Side-chain replacements in a minibinder against a Rieske domain-containing protein

The starting design is a helical minibinder of 92 residues that rests its fourth helix against strands and loops of a Rieske domain-containing protein. Every structure described here is a computed model of the two proteins together, and every outcome is a prediction drawn from such models, not a measurement.

Target sequence, possibly one domain of the full protein: MARFVTVAKADSIQPGQMIKVEIDNLPVAVANVGGAFHAFDDTCTHEDCSLAEGELARTVVTCPCHFAEFDIRTGAVLAPPATVPLKVYPVRVQGNDLQVEF

Starting binder sequence: RREAFERLASLSPAESARFVERFLQSEEPAVRRAAARLRGPDDDPERVHRRLRIVARFGAGDKRLSPAARRALEGDEDMRHFMEAARRELAQ

The predicted pose of the binder on its target:
């Protein structure tokens, strides 16, 4: 059953930044896009690379290994070599607690 | 060497696209192939910019890059030749 998990203080992630967290031993990336937060699987669907360590530009994340691109709002693949979408997760902020529904 | 890659990271999307385009005509096949990969099939300056920033971070020794990302970039012989060519261009 899905639940909201507190993963960070909302003010610890500045606009344009992303961090990697773990929920149930799975890596999840969290990005701040202009004050709106997005959570998605941190592992690129092409190879075992961390997306949080890549580049974030608006809602587009670029994997640092082979430059696969994803829309972090929907998980849609925007550029090869990835062919499988990312799973994305609902996010909310309660007080200063950033929470991911996982 | 680090300074050259930091300058690379500061380029705008339009500047990034123009920078990469110069290497599409390199006499070195490896450099041409790497430039083509950075440009991509759609020649989108924003996409070129994002790719070039990752390469610039690697060239500048950004410690935030994971071991997997470093292995992928180090193992890309064409990209290594591109990085050396880019470094020389920026050092002038």

On binder helix 4, I54 sits among target E55, T62, P64 and F67. Arginines surround it: R47 and R50 form salt bridges with target E69, R53 and R57 do so with target E55, and R51 joins L38 of helix 3 against target F67. Further along, binder loop residue S66 hydrogen-bonds to target E53, while A69 and A72 of helix 5 meet target P64 and C65. Each candidate is made from the incumbent, the best design so far, and compared with it.

Candidate 1 carries R47L, R51Y and L73A, and scores below the starting design. Leucine cannot keep the salt bridge from position 47 to target E69, tyrosine replaces the arginine lying on target F67, and alanine shortens a side chain that only grazes target P64. The candidate cannot be placed reliably on the target, so lost charge pairing is only a plausible cause.

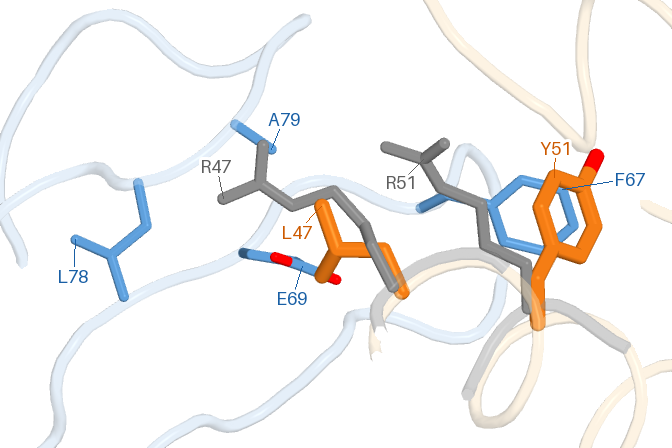
R47L and R51Y laid onto the earlier design's pose, with old side chains in gray, new ones in orange, and target F67, E69, L78 and A79 in blue. In every panel, a dashed line is a polar contact in that particular model; the discussion ignores those that don't recur across predictions.

Candidate 2 combines I54V and L65V and ranks lower, leaving the starting design as incumbent. Valine is a carbon shorter than isoleucine and may fill the space by target P64 and F67 less well. Binder L65, which brushes target E53 and P64, changes too, and the model gives no dependable pose to help separate the effects.

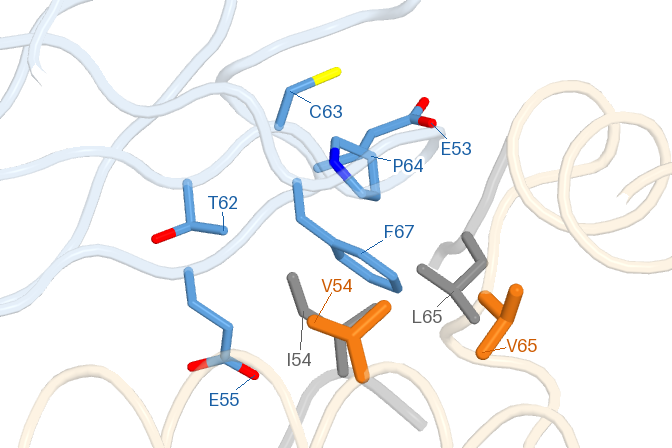
I54V and L65V with target E53, E55, T62, P64 and F67.

Candidate 3 has the single replacement L65Y and scores far above the starting design. Where leucine hardly reaches target E53 and P64, tyrosine packs against both. Aromatic rings often sit well on proline, which may contribute here. The neighbors also adjust: binder R64 settles against target E53 and hydrogen-bonds to the backbone of G54, while binder R57 releases the backbone of both. This candidate becomes the incumbent.

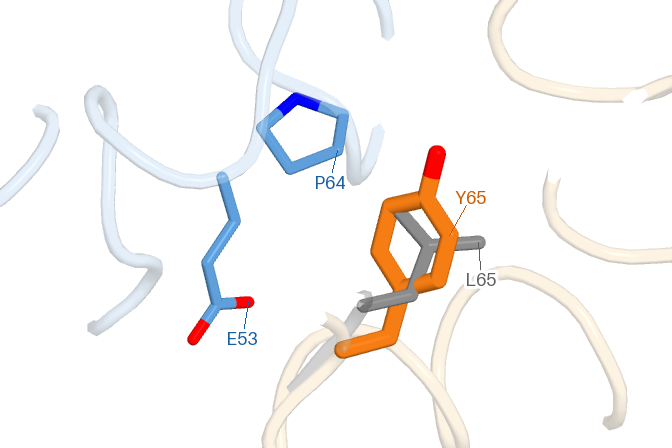
L65Y beside target E53 and P64.

With R47L and I54V, candidate 4 is far inferior by the score. In the incumbent, binder R47 pairs with target E69 and hydrogen-bonds to the backbone of target L78, and a leucine side chain can do neither. Trimming binder I54 probably loosens the central packing as well, though the new complex is too uncertain to show it.

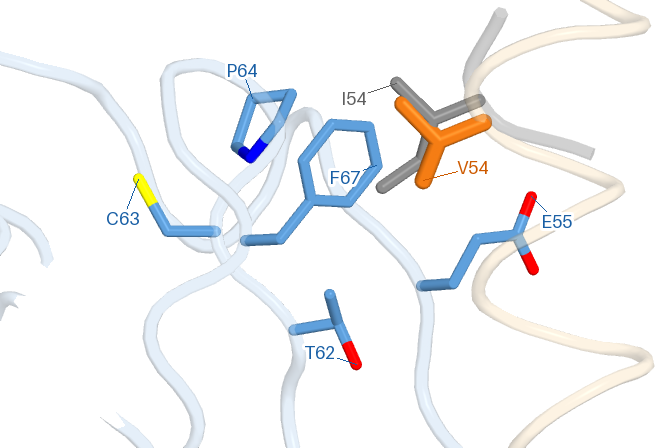
I54V among target E55, T62, C63, P64 and F67.

Candidate 5, with Y65L and A69S, ranks far lower than the incumbent. The serine gains a hydrogen bond to target E53, but the tyrosine's packing on target E53 and P64 is gone, and binder R57 takes over the backbone bonding from R64 again. This largely undoes the changes seen in candidate 3, so the return to leucine is the likelier cause.

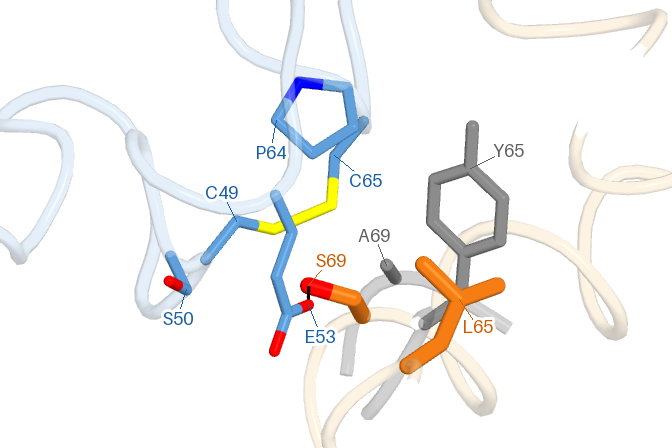
A69S and Y65L near target C49, S50, E53, P64 and C65.

Candidate 6 introduces G59A and A68R and scores above the incumbent, so both are carried forward. Binder A68, on helix 5, only skims target D48, C49 and C65, whereas the longer, positive arginine forms a salt bridge with target E47 and lies against C49. Binder A59 makes no lasting target contact, but alanine may steady helix 4 better than glycine, and nearby V55 now meets target F67. Either replacement could account for the gain.

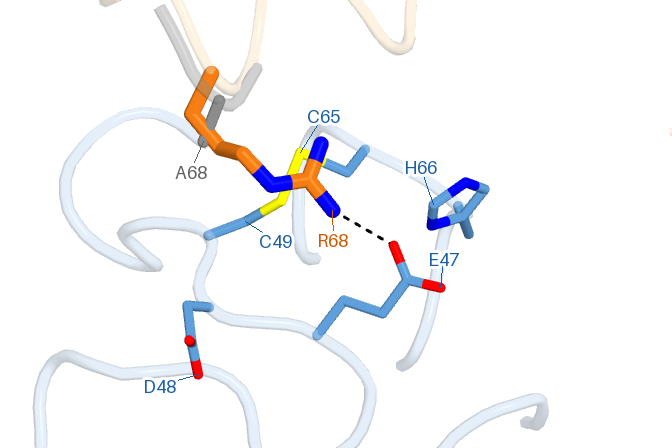
A68R with target E47, D48, C49, C65 and H66.

D43G and F58V make up candidate 7, which ranks higher and becomes the incumbent. Neither loop position 43 nor helix 4 position 58 holds a steady contact with the target, before or after. Elsewhere, binder R51 gains a salt bridge to target E69, and binder R50 and A69 pack against target E55 and P64, respectively, while binder R53 and R64 lose some packing. The benefit appears indirect, perhaps a small change in how the helix sits.

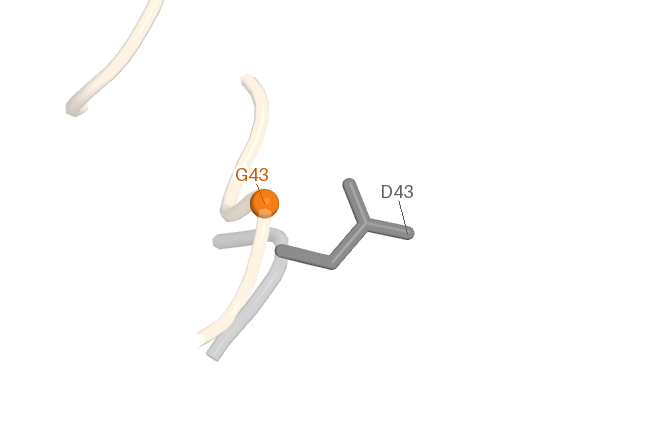
D43G, with no target residue close enough to be drawn.

Candidate 8 pairs S66G with D76S and is inferior by the score. Glycine keeps the backbone hydrogen bond to target E53 but lacks the hydroxyl through which serine also bonds to it. Binder R68 trades its salt bridge with target E47 for a hydrogen bond to the backbone of target D48. These changes may explain the drop, although position 76, which has no steady target contact, could act indirectly.

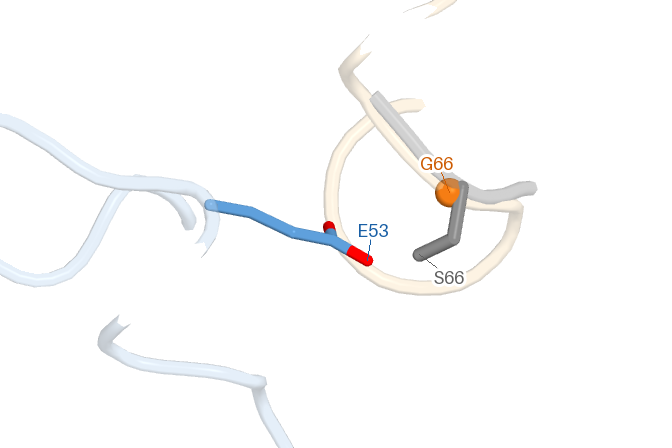
S66G beside target E53.

Candidate 9 brings together A14E, K63P and S66G and scores far below the incumbent. The serine's side-chain bond to target E53 is again missing. Binder R64 and Y65 pick up polar contacts with target E55, but target E69 loses its salt bridge with binder R50 and its packing with R47. Binder positions 14 and 63 stay off the target, though proline restricts the backbone and may reshape the loop.

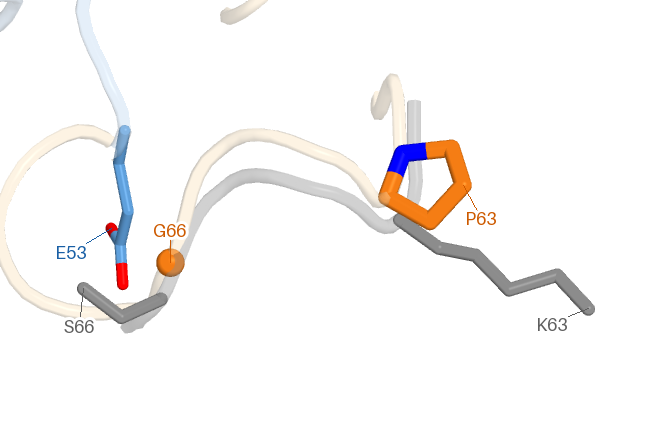
S66G and K63P with target E53.

In candidate 10 the only replacement is R64D, and the design ranks lower. The arginine hydrogen-bonds to the backbone of target E53 and G54, while aspartate finds no stable partner. Binder Y65 also stops packing on target E53 and P64, bonding to the E53 backbone instead. A short, negative side chain probably suits this acidic stretch poorly, and its effect seems to spread to its neighbor.

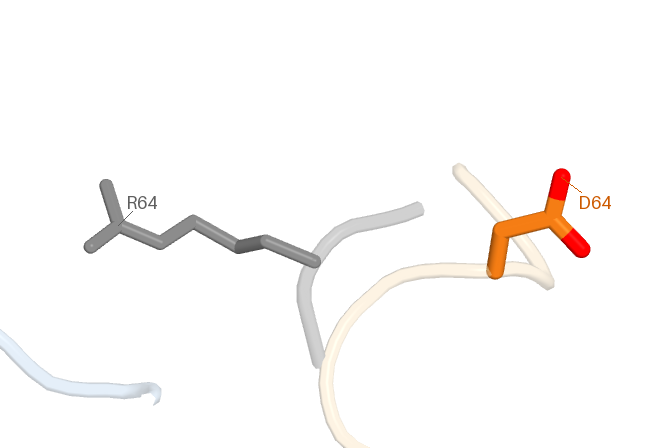
R64D, with the old binder laid onto the new pose and no target residue near enough to be drawn.

Candidate 11, carrying R47N and I54Y, is far inferior to the incumbent by the score. Neutral asparagine cannot form the salt bridge to target E69, and tyrosine may be too bulky for the isoleucine's place among target E55, T62, P64 and F67. Both explanations are inferred from the old contacts, since no trustworthy pose emerges.

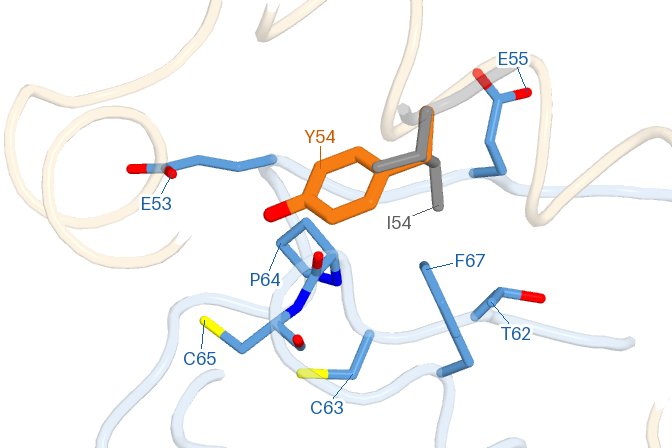
I54Y laid onto the earlier design's pose, among target E55, T62, P64 and F67.

Candidate 12 contains R47Y and S66H and ranks far lower. Rings replace both the arginine paired with target E69 and the small serine bonded to target E53. Disturbing these separate polar attachments together could unseat the binder, but its position is too uncertain to say what either ring does.

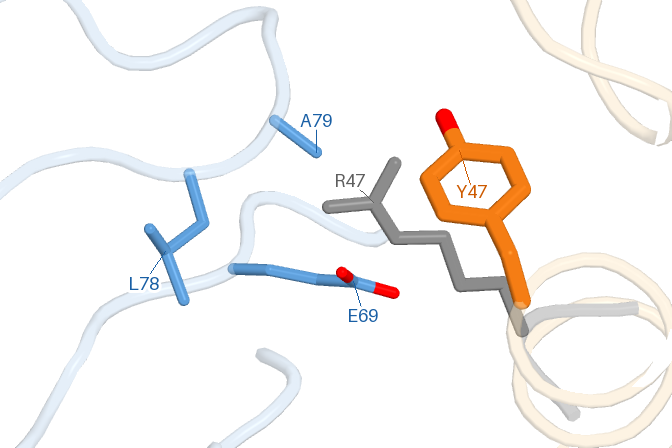
R47Y near target E69, L78 and A79.

R47F, R53Y and Y65L together give candidate 13, which scores far below the incumbent. Binder F47 lies against target A57, R58 and V60 instead of E69, and binder R50 loses its salt bridge to E69 too. Binder Y53 packs on target E55 without the former charge pairing, and L65 only grazes target E53 and P64. New contacts from binder D44 and E46 to target R58 apparently do not make up for these losses.

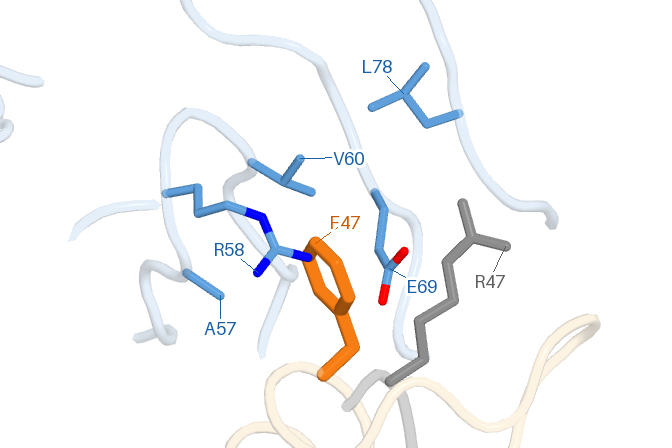
R47F with target A57, R58, V60, E69 and L78.

Candidate 14 combines Y65I, S66G and H81A and is superior by the score, replacing candidate 7 as incumbent. Binder I65 makes only glancing contact with target E53, G66 keeps just the backbone hydrogen bond to it, and position 81 on helix 6 stays off the target. Binder R57 regains the backbone of target E53 and G54 as R64 lets go of G54. Binder R53 packs on target E55 again, while R51 loses its salt bridge to target E69. These exchanges do not clearly explain the gain, but they show that Y65 and S66 are dispensable in this combination.

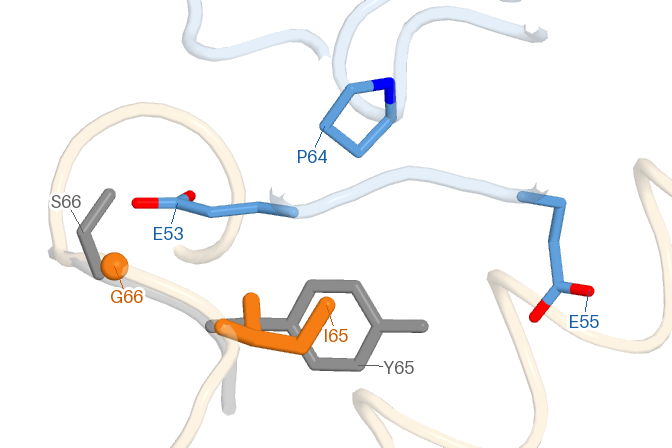
Y65I and S66G near target E53, E55 and P64.

Candidate 15, with S10R alone, scores about level with the incumbent and is not carried forward. Neither serine nor arginine at this helix 1 position makes a steady target contact. Extra positive charge seems to offer little without an acidic partner in reach.

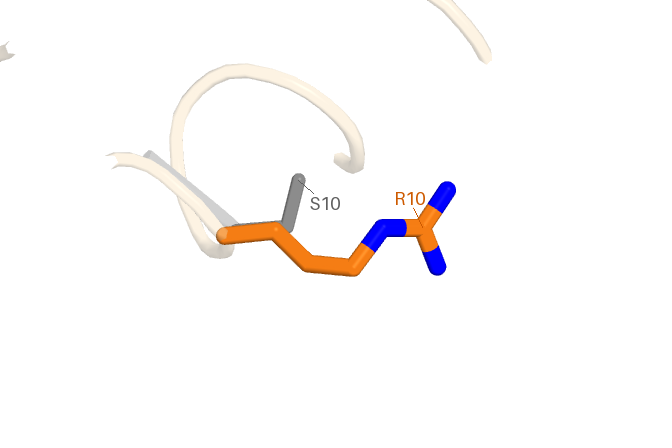
S10R, with no target residue close enough to be shown.

Candidate 16 has R47H and R51Y and ranks far lower, so the incumbent stands. Histidine is shorter than arginine and mostly neutral, making it an unlikely substitute in the bonds to target E69 and the L78 backbone. Tyrosine also replaces the arginine resting on target F67. With no reliable pose, the loss cannot be apportioned between them.

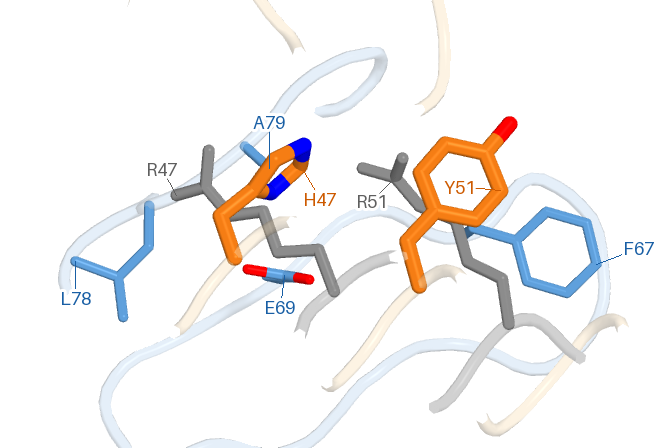
R47H and R51Y with target F67, E69, L78 and A79.

The best design overall is candidate 14, which scores far above the start and has a confidently predicted interface. It differs from the starting design by D43G, F58V, G59A, L65I, S66G, A68R and H81A.

Final binder sequence: RREAFERLASLSPAESARFVERFLQSEEPAVRRAAARLRGPDGDPERVHRRLRIVARVAAGDKRIGPRARRALEGDEDMRAFMEAARRELAQ

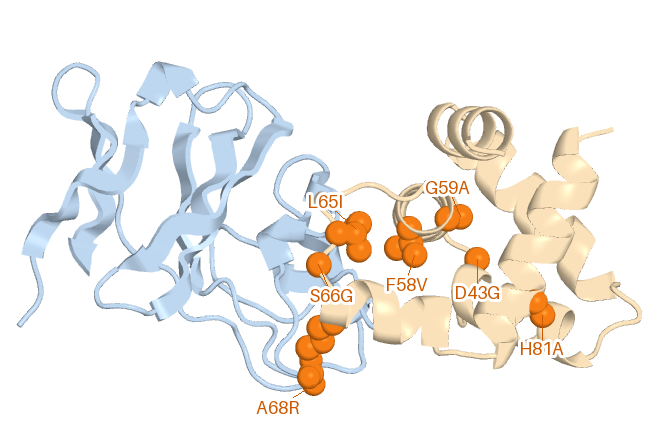
The whole final complex, with the target in pale blue, the binder in pale orange, and side chains that differ from the start as orange spheres.

For this target, the predictions favor a compact hydrophobic center surrounded by arginines. Binder I54 fills the space by target T62, P64 and F67, supported by binder L38 and R51 on F67 and the small A69 and A72 on target P64 and C65. Binder R47 and R50 pair with target E69, and binder R53 and R57 with target E55. In the final model, binder R68 extends the interface to target D48 and C49, and binder R37 bonds to the backbone of target C65.

In the binder loop, the favored designs keep a backbone hydrogen bond from position 66 to target E53, while the side chains depend on context. Tyrosine at 65 is predicted to do much better than leucine, yet isoleucine serves well alongside G66 and A81. The predictions argue against aspartate at 64, a return to leucine at 65, valine or tyrosine at 54, tyrosine at 51, and giving up the arginine at 47. Positions 47, 51 and 54 are never changed alone, so their separate contributions are uncertain, but every candidate that alters one of them ranks lower.